The target is a bacterial sulfurtransferase.

Target sequence: MPFTEISVTDAYQFLADDPSAVLIDVRTPEEWTQIGVPTLESIGKRVRFATWTWFGTGERNPNFLAEATEGLDAETPLLFLCRSGARSQGAASVAEAAGFGTTYNVTQGFEGGPGAAGWKHAGLPWTQG

Starting minibinder sequence: GDDGGDDDDDDDYQFARYVRLLRIARARGNREVARVILRIMERNFSDPAHRRQIRRYFRRYFQ

This is the structural model for those sequences.
Amino acid sequence: MPFTEISVTDAYQFLADDPSAVLIDVRTPEEWTQIGVPTLESIGKRVRFATWTWFGTGERNPNFLAEATEGLDAETPLLFLCRSGARSQGAASVAEAAGFGTTYNVTQGFEGGPGAAGWKHAGLPWTQG
Amino acid sequence: GDDGGDDDDDDDYQFARYVRLLRIARARGNREVARVILRIMERNFSDPAHRRQIRRYFRRYFQ
């Protein structure tokens, strides 16, 4: 397991504690605009957005890694967030394979599932996208 | 959606769909989401009319 799994509340705390850490939302534009997005202004940060797979087709975005990591060095801790953890696992694996030494899958995602509150439902900051 | 076999109609439909998403993000003040949507549009639409509109959106929203 080349990446580390992390809960939404631990992810928020990590982002608050490490000025270099970056949250990357790997969902689709449709999800951002229709469901909402996490916000980090409360801790002086901006969320980064880069689609892993496209809405409808499910095809991989061939530019994902370049978009997700633009301007970041390999020491940057990367926390990947999707709907419920599956897409962000793939994203974290690709980033780790590309040389990012500290990568996390935010396993509850933005929306979570039965028995696991996601970012939106865990009392963490978010807004309509 | 048309099944008409003319790529122009499908491209126009998809372009309009992204324009709607872009307008939602802009109306909500989500500057980073709007920027990413425009970059997606820039990479996925090659028609000169679409590219002129994309450039106009960049100027309007981020200049």

All structures described here are computed rather than measured, as is every judgement of how a mutation affects binding.

## Variant 1: I40T

I40, on the binder's second helix, rests against target P29 and W54. Replacing it with threonine is predicted to be damaging, and the starting design remains the running best. T40 keeps W54 but loses P29, against which binder Y18 now settles. The smaller, more polar side chain probably gives up hydrophobic contact without adequate compensation.

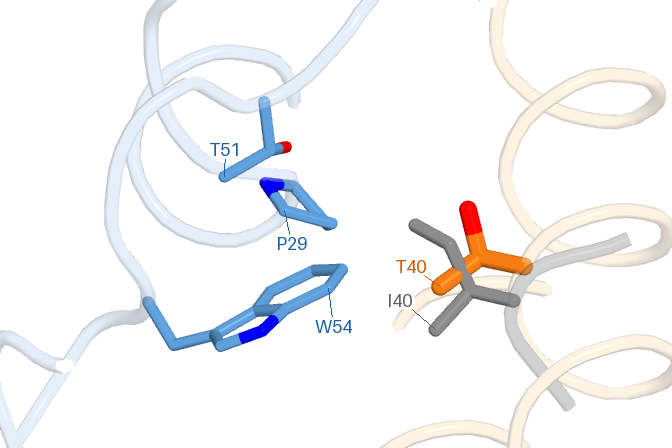
I40T beside target P29, T51 and W54, with the old side chain gray, the new one orange and target residues blue. Here and below, any dashes link polar atoms that lie close in one sampled model; the description keeps to bonds found in a majority of the models.

## Variant 2: Y18W, I37V, R39F, R43Y

Binder Y18 grazes target P29 and W54, and I37 lies against P29. Binder R39 and R43 form salt bridges with target E70 and E67, respectively. Mutating all four greatly reduces predicted binding. No reliable bound arrangement emerges. Removing positive charges opposite glutamates is a plausible cause, though it cannot be separated from the other changes.

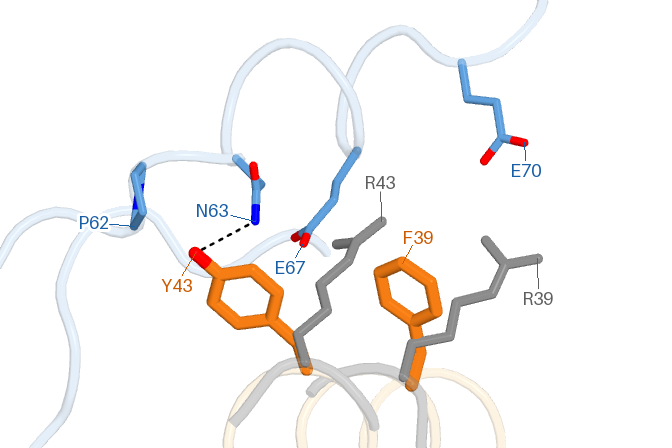
R43Y and R39F with target P62, N63, E67 and E70.

## Variant 3: I24L, R28V, E32I, V36K

In the running best, I24 contacts target T33, R28 hydrogen-bonds to the backbone of target G129, E32 pairs with target R46, and V36 sits against target W32 and F49. With these mutations the modelled interaction gets weaker. Binder K36 gains a hydrogen bond to the F49 backbone and a salt bridge to target E67, but the G129 bond and R46 bridge disappear, as does the bridge from binder R39 to target E70. The losses apparently outweigh the gains.

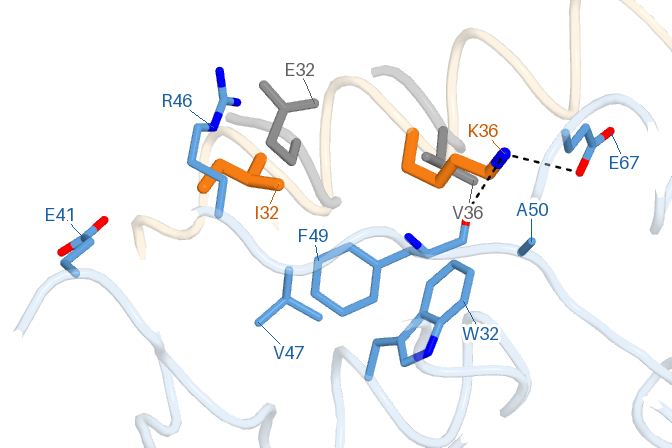
V36K and E32I near target W32, R46, F49 and E67.

## Variant 4: R17K

R17, on the binder's first helix, lies along target E30 and forms a salt bridge with it. Lysine is predicted to be tolerated, but is not carried forward. K17 preserves the bridge without the close packing, suggesting that this packing contributes little.

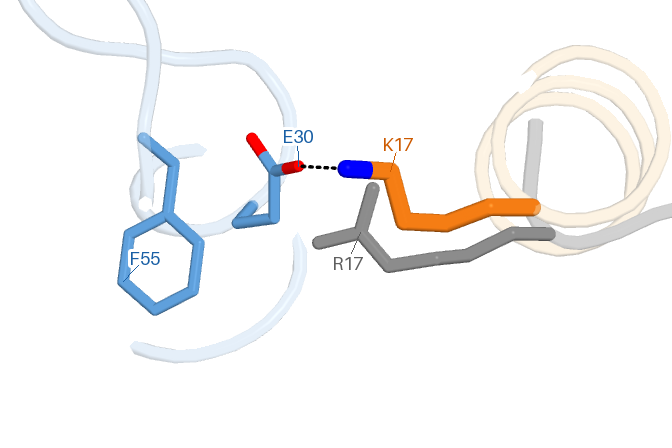
R17K with target E30 and F55.

## Variant 5: Y18A, A25L, R28A, R39K

Binder Y18 and A25 only brush the target, at P29 and W54 and at G129, respectively. Binder R28 engages target Q128 and G129, while R39 pairs with target E70. Together the mutations are predicted to be severely damaging. The variant cannot be placed with confidence, so any explanation is tentative: the alanines remove contact surface, and leucine may crowd G129.

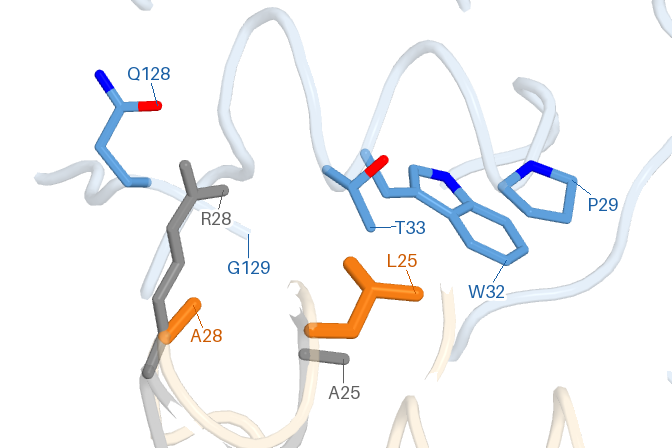
R28A and A25L laid onto the earlier design's pose, near target T33, Q128 and G129.

## Variant 6: R28L

Binder R28 leans on target Q128 and G129 and hydrogen-bonds to the G129 backbone. With leucine in its place, predicted binding is essentially unchanged, and the running best keeps arginine. L28 touches both residues without the hydrogen bond, which suggests that a sizeable nonpolar side chain can serve about as well here.

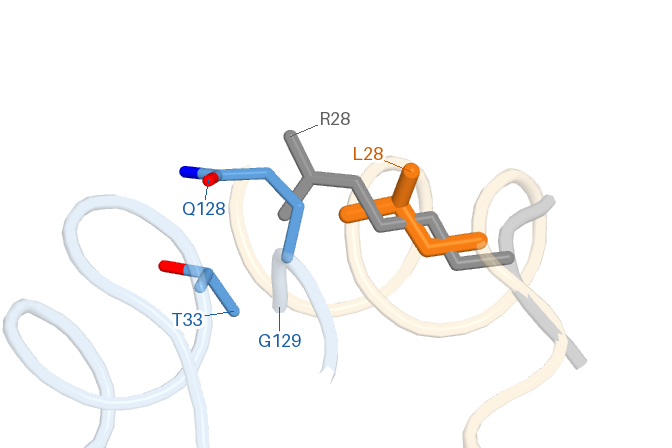
R28L with target T33, Q128 and G129.

## Variant 7: Y18F

This mutation removes the hydroxyl from binder Y18, a first-helix residue in glancing contact with target P29 and W54. Predicted binding is reduced. F18 still skims P29 but no longer reaches W54. The hydroxyl appears useful, although such faint contacts do not explain why.

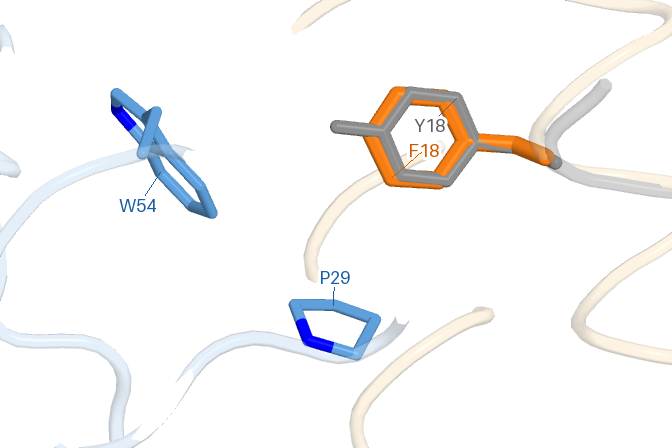
Y18F with target P29 and W54.

## Variant 8: Y18N, N30D, E32Q, I40W

Binder Y18 and I40 face target P29 and W54, the loop residue N30 skirts target T127 to G129, and E32 bridges to target R46. The modelled interaction becomes much weaker when all four change. No dependable complex is obtained. Tryptophan may be too bulky at position 40 and glutamine lacks the charge to pair with R46, but neither effect is isolated.

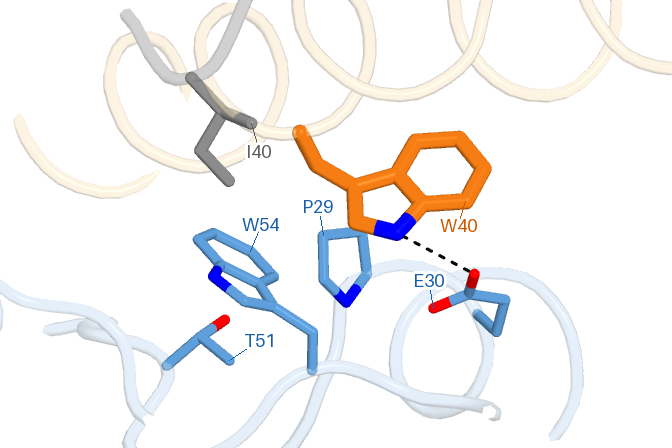
I40W with target P29, E30, T51 and W54.

## Variant 9: A25D, E32Q, I37V, I40V

Before mutation, binder A25 lies just within reach of target G129, E32 pairs with target R46, and I37 and I40 cover target P29. This combination is predicted to be highly damaging. Its binding geometry is uncertain; shortening both isoleucines could loosen the packing around P29 while the R46 charge pair is also removed.

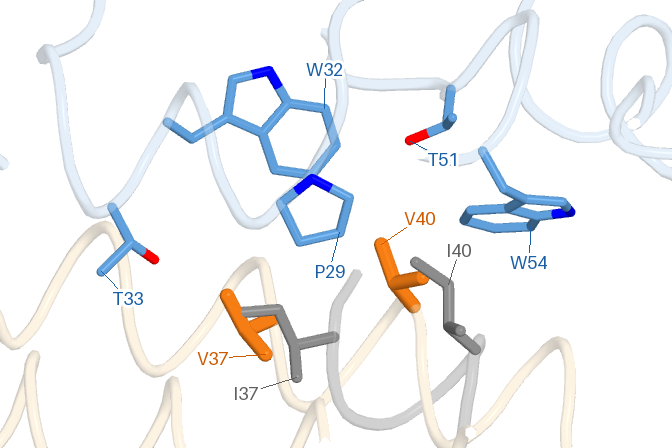
I40V and I37V near target P29, W32 and W54.

## Variant 10: E32D

E32, early in the binder's second helix, forms a salt bridge with target R46 and rests on target F49. Shortening it to aspartate is predicted to be advantageous, and this variant becomes the running best. D32 has the same partners, so the contacts alone do not explain the gain. A less flexible side chain may hold its charge beside R46 at a lower entropic cost.

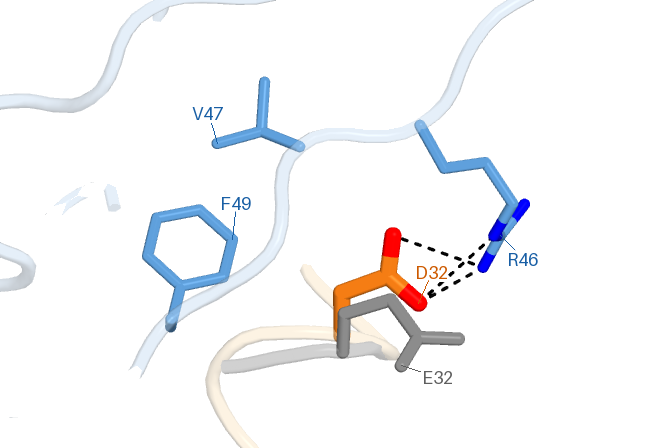
E32D with target R46, V47 and F49.

## Variant 11: Y18D, D32E, V36T, N44F

In the new running best, Y18 and N44 lightly touch target W54, D32 pairs with target R46, and V36 meets target W32 and F49. Predicted binding falls sharply with these mutations. D18 has no stable partner, E32 touches R46 without a salt bridge, and T36 brings a hydroxyl to an aromatic surface. These changes probably outweigh the packing of F44 against W54 and a new hydrogen bond from binder R43 to target N63.

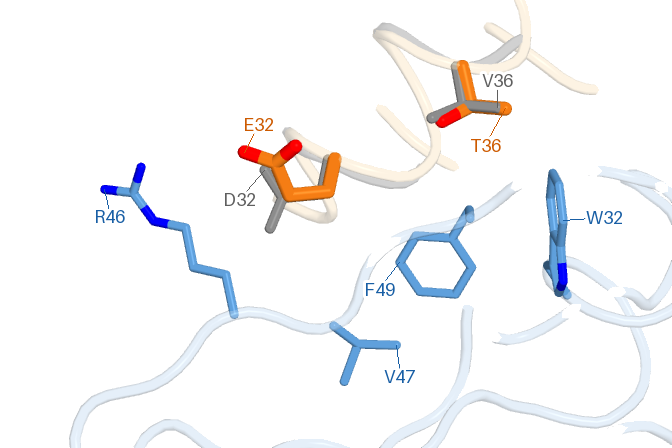
D32E and V36T with target W32, R46, V47 and F49.

## Variant 12: Y18V, L21I, R28A, D32Y

Binder Y18 borders target P29, L21 spans target P29, E30 and T33, R28 bonds to the backbones of target T33 and G129, and D32 bridges to target R46. Replacing them makes the modelled interaction far weaker. The new contacts cannot be assigned reliably, but losing the polar anchors at both 28 and 32 may contribute.

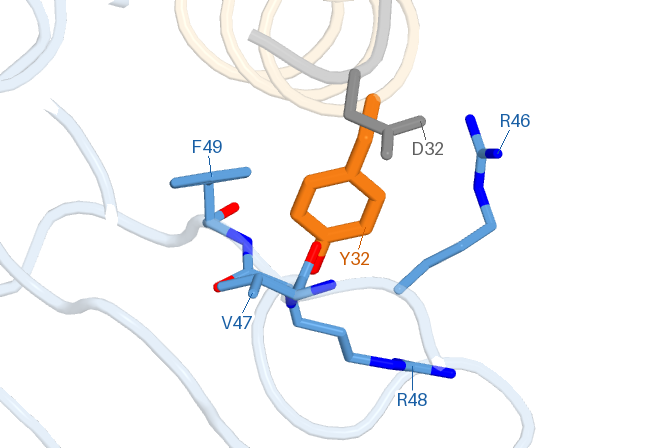
D32Y laid onto the earlier design's pose, with target R46, V47, R48 and F49.

## Variant 13: D32Q, V33W, I40M, N44A

These mutations all fall on the binder's second helix, where D32 pairs with target R46, V33 nestles against target W32 and F49, and I40 and, more faintly, N44 touch target W54. The set is predicted to be strongly damaging. No convincing placement is found. Tryptophan may not fit the space valine occupies, and the charge at 32 is again lost.

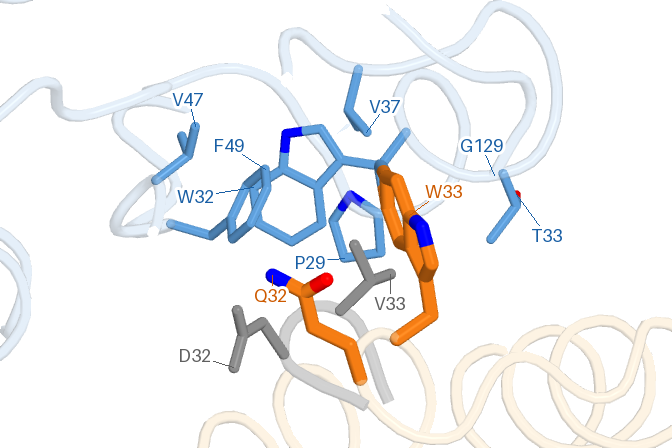
V33W and D32Q near target W32, V37, V47 and F49.

## Variant 14: Q14Y, R17E, L21F, I40D

Binder Q14 has no consistent target contact, R17 bridges to target E30, L21 covers target P29, E30 and T33, and I40 meets target P29 and W54. Predicted binding is improved, and all four mutations join D32 in the running best.

Y14, E17 and F21 now gather around target F55, with Y14 also reaching target G56 and F21 retaining P29 and E30. The unchanged binder Y18 joins them and hydrogen-bonds to the F55 backbone. D40 keeps W54 and hydrogen-bonds to target T51, although it lies near the like charge of target E67. The aromatic cluster plausibly offsets both this repulsion and the lost E30 bridge, but no single mutation can be credited.

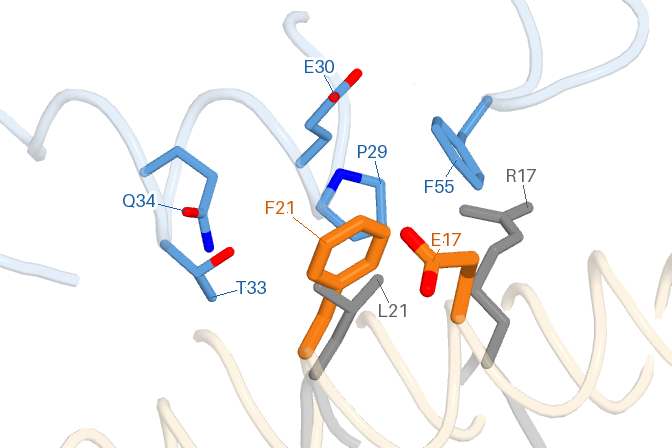
L21F and R17E near target P29, E30, T33 and F55.

## Variant 15: N44Q

Binder N44 now sits against target W54. Lengthening it to glutamine leaves predicted binding about the same, and the mutation is not kept. Q44 maintains the W54 contact, and binder R43 gains one with target N63. Either amide seems to suit this position.

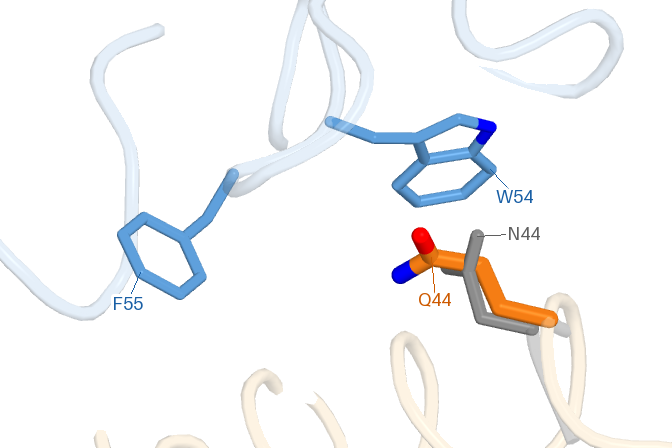
N44Q with target W54 and F55.

## Variant 16: N30M

N30, in the loop between the binder's first two helices, makes only marginal contact with target V37, Q128 and G129. Methionine is predicted to be tolerated, leaving the running best as it is. M30 fits against V37 and G129, while binder R28 shifts its hydrogen bond from the backbone of G129 to that of Q128. The rearrangement appears to bring no net benefit.

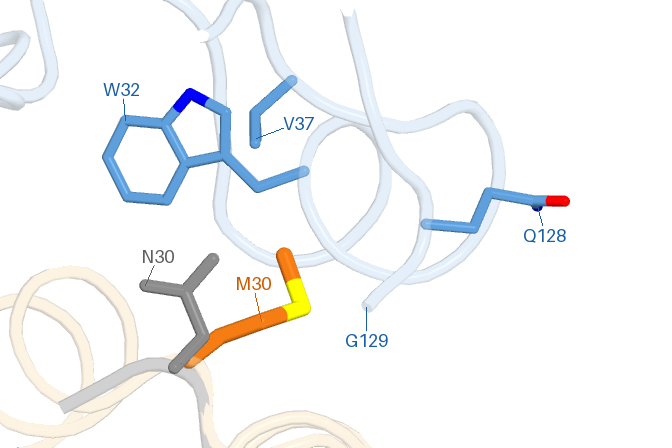
N30M with target W32, V37, Q128 and G129.

## Variant 17: F21I, I24F, D32E, N44R

Binder F21 contacts target P29, E30 and F55, I24 meets target T33, D32 pairs with target R46, and N44 adjoins target W54. The modelled interaction gets much weaker on mutating them. All these contacts persist, and binder R44 and N30 even gain hydrogen bonds to the target backbone, but binder Y18 loses its bond to F55. That loss, the missing ring at 21 and the return to E32 may all contribute, though the contacts do not fully explain so large a decline.

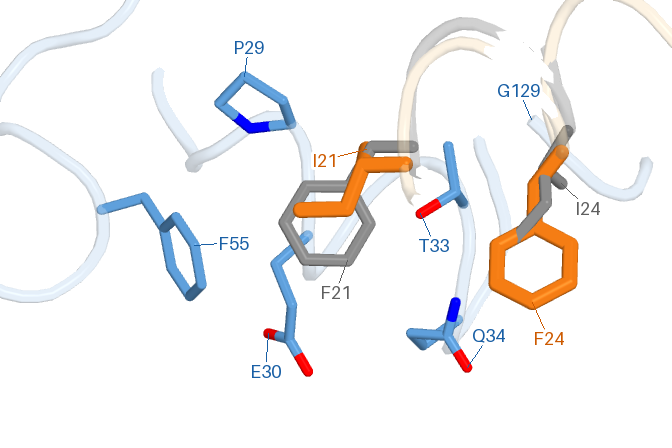
F21I and I24F near target P29, E30, T33 and F55.

## The final design and the target's preferences

The best design overall is variant 14, which carries Q14Y, R17E, L21F, E32D and I40D. Its interface is modelled with confidence, and its predicted binding is far better than that of the starting design.

Final sequence: GDDGGDDDDDDDYYFAEYVRFLRIARARGNRDVARVILRDMERNFSDPAHRRQIRRYFRRYFQ

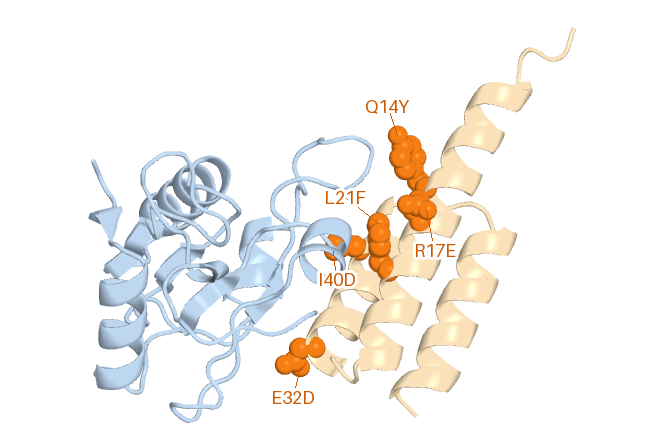
The final complex, with the target pale blue, the binder pale orange and side chains that differ from the start as orange spheres.

On the binder's first helix, the predictions favor aromatic residues at 14, 18 and 21 around target F55, with tyrosine preferred to phenylalanine at 18. In that setting, position 17 need not be positive. Binder I24 covers target T33, and position 28 suits a side chain long enough to reach target Q128 and G129.

On the second helix, they favor aspartate at 32 opposite target R46, the only gain traced to a single mutation. The best design also keeps compact hydrophobic residues at 33 and 36 against target W32 and F49, isoleucine at 37 on target P29, and arginines at 39 and 43 beside target E67. Position 40 contacts target W54, but aspartate there is supported only alongside the first-helix mutations. Binder positions 30 and 44 allow some variation.

The predictions argue against threonine at 40 on its own. They also disfavor removing the charge at 32, replacing Y18 with a small residue, or placing tryptophan at 33 or 40, although these cautions rest on variants with several simultaneous mutations.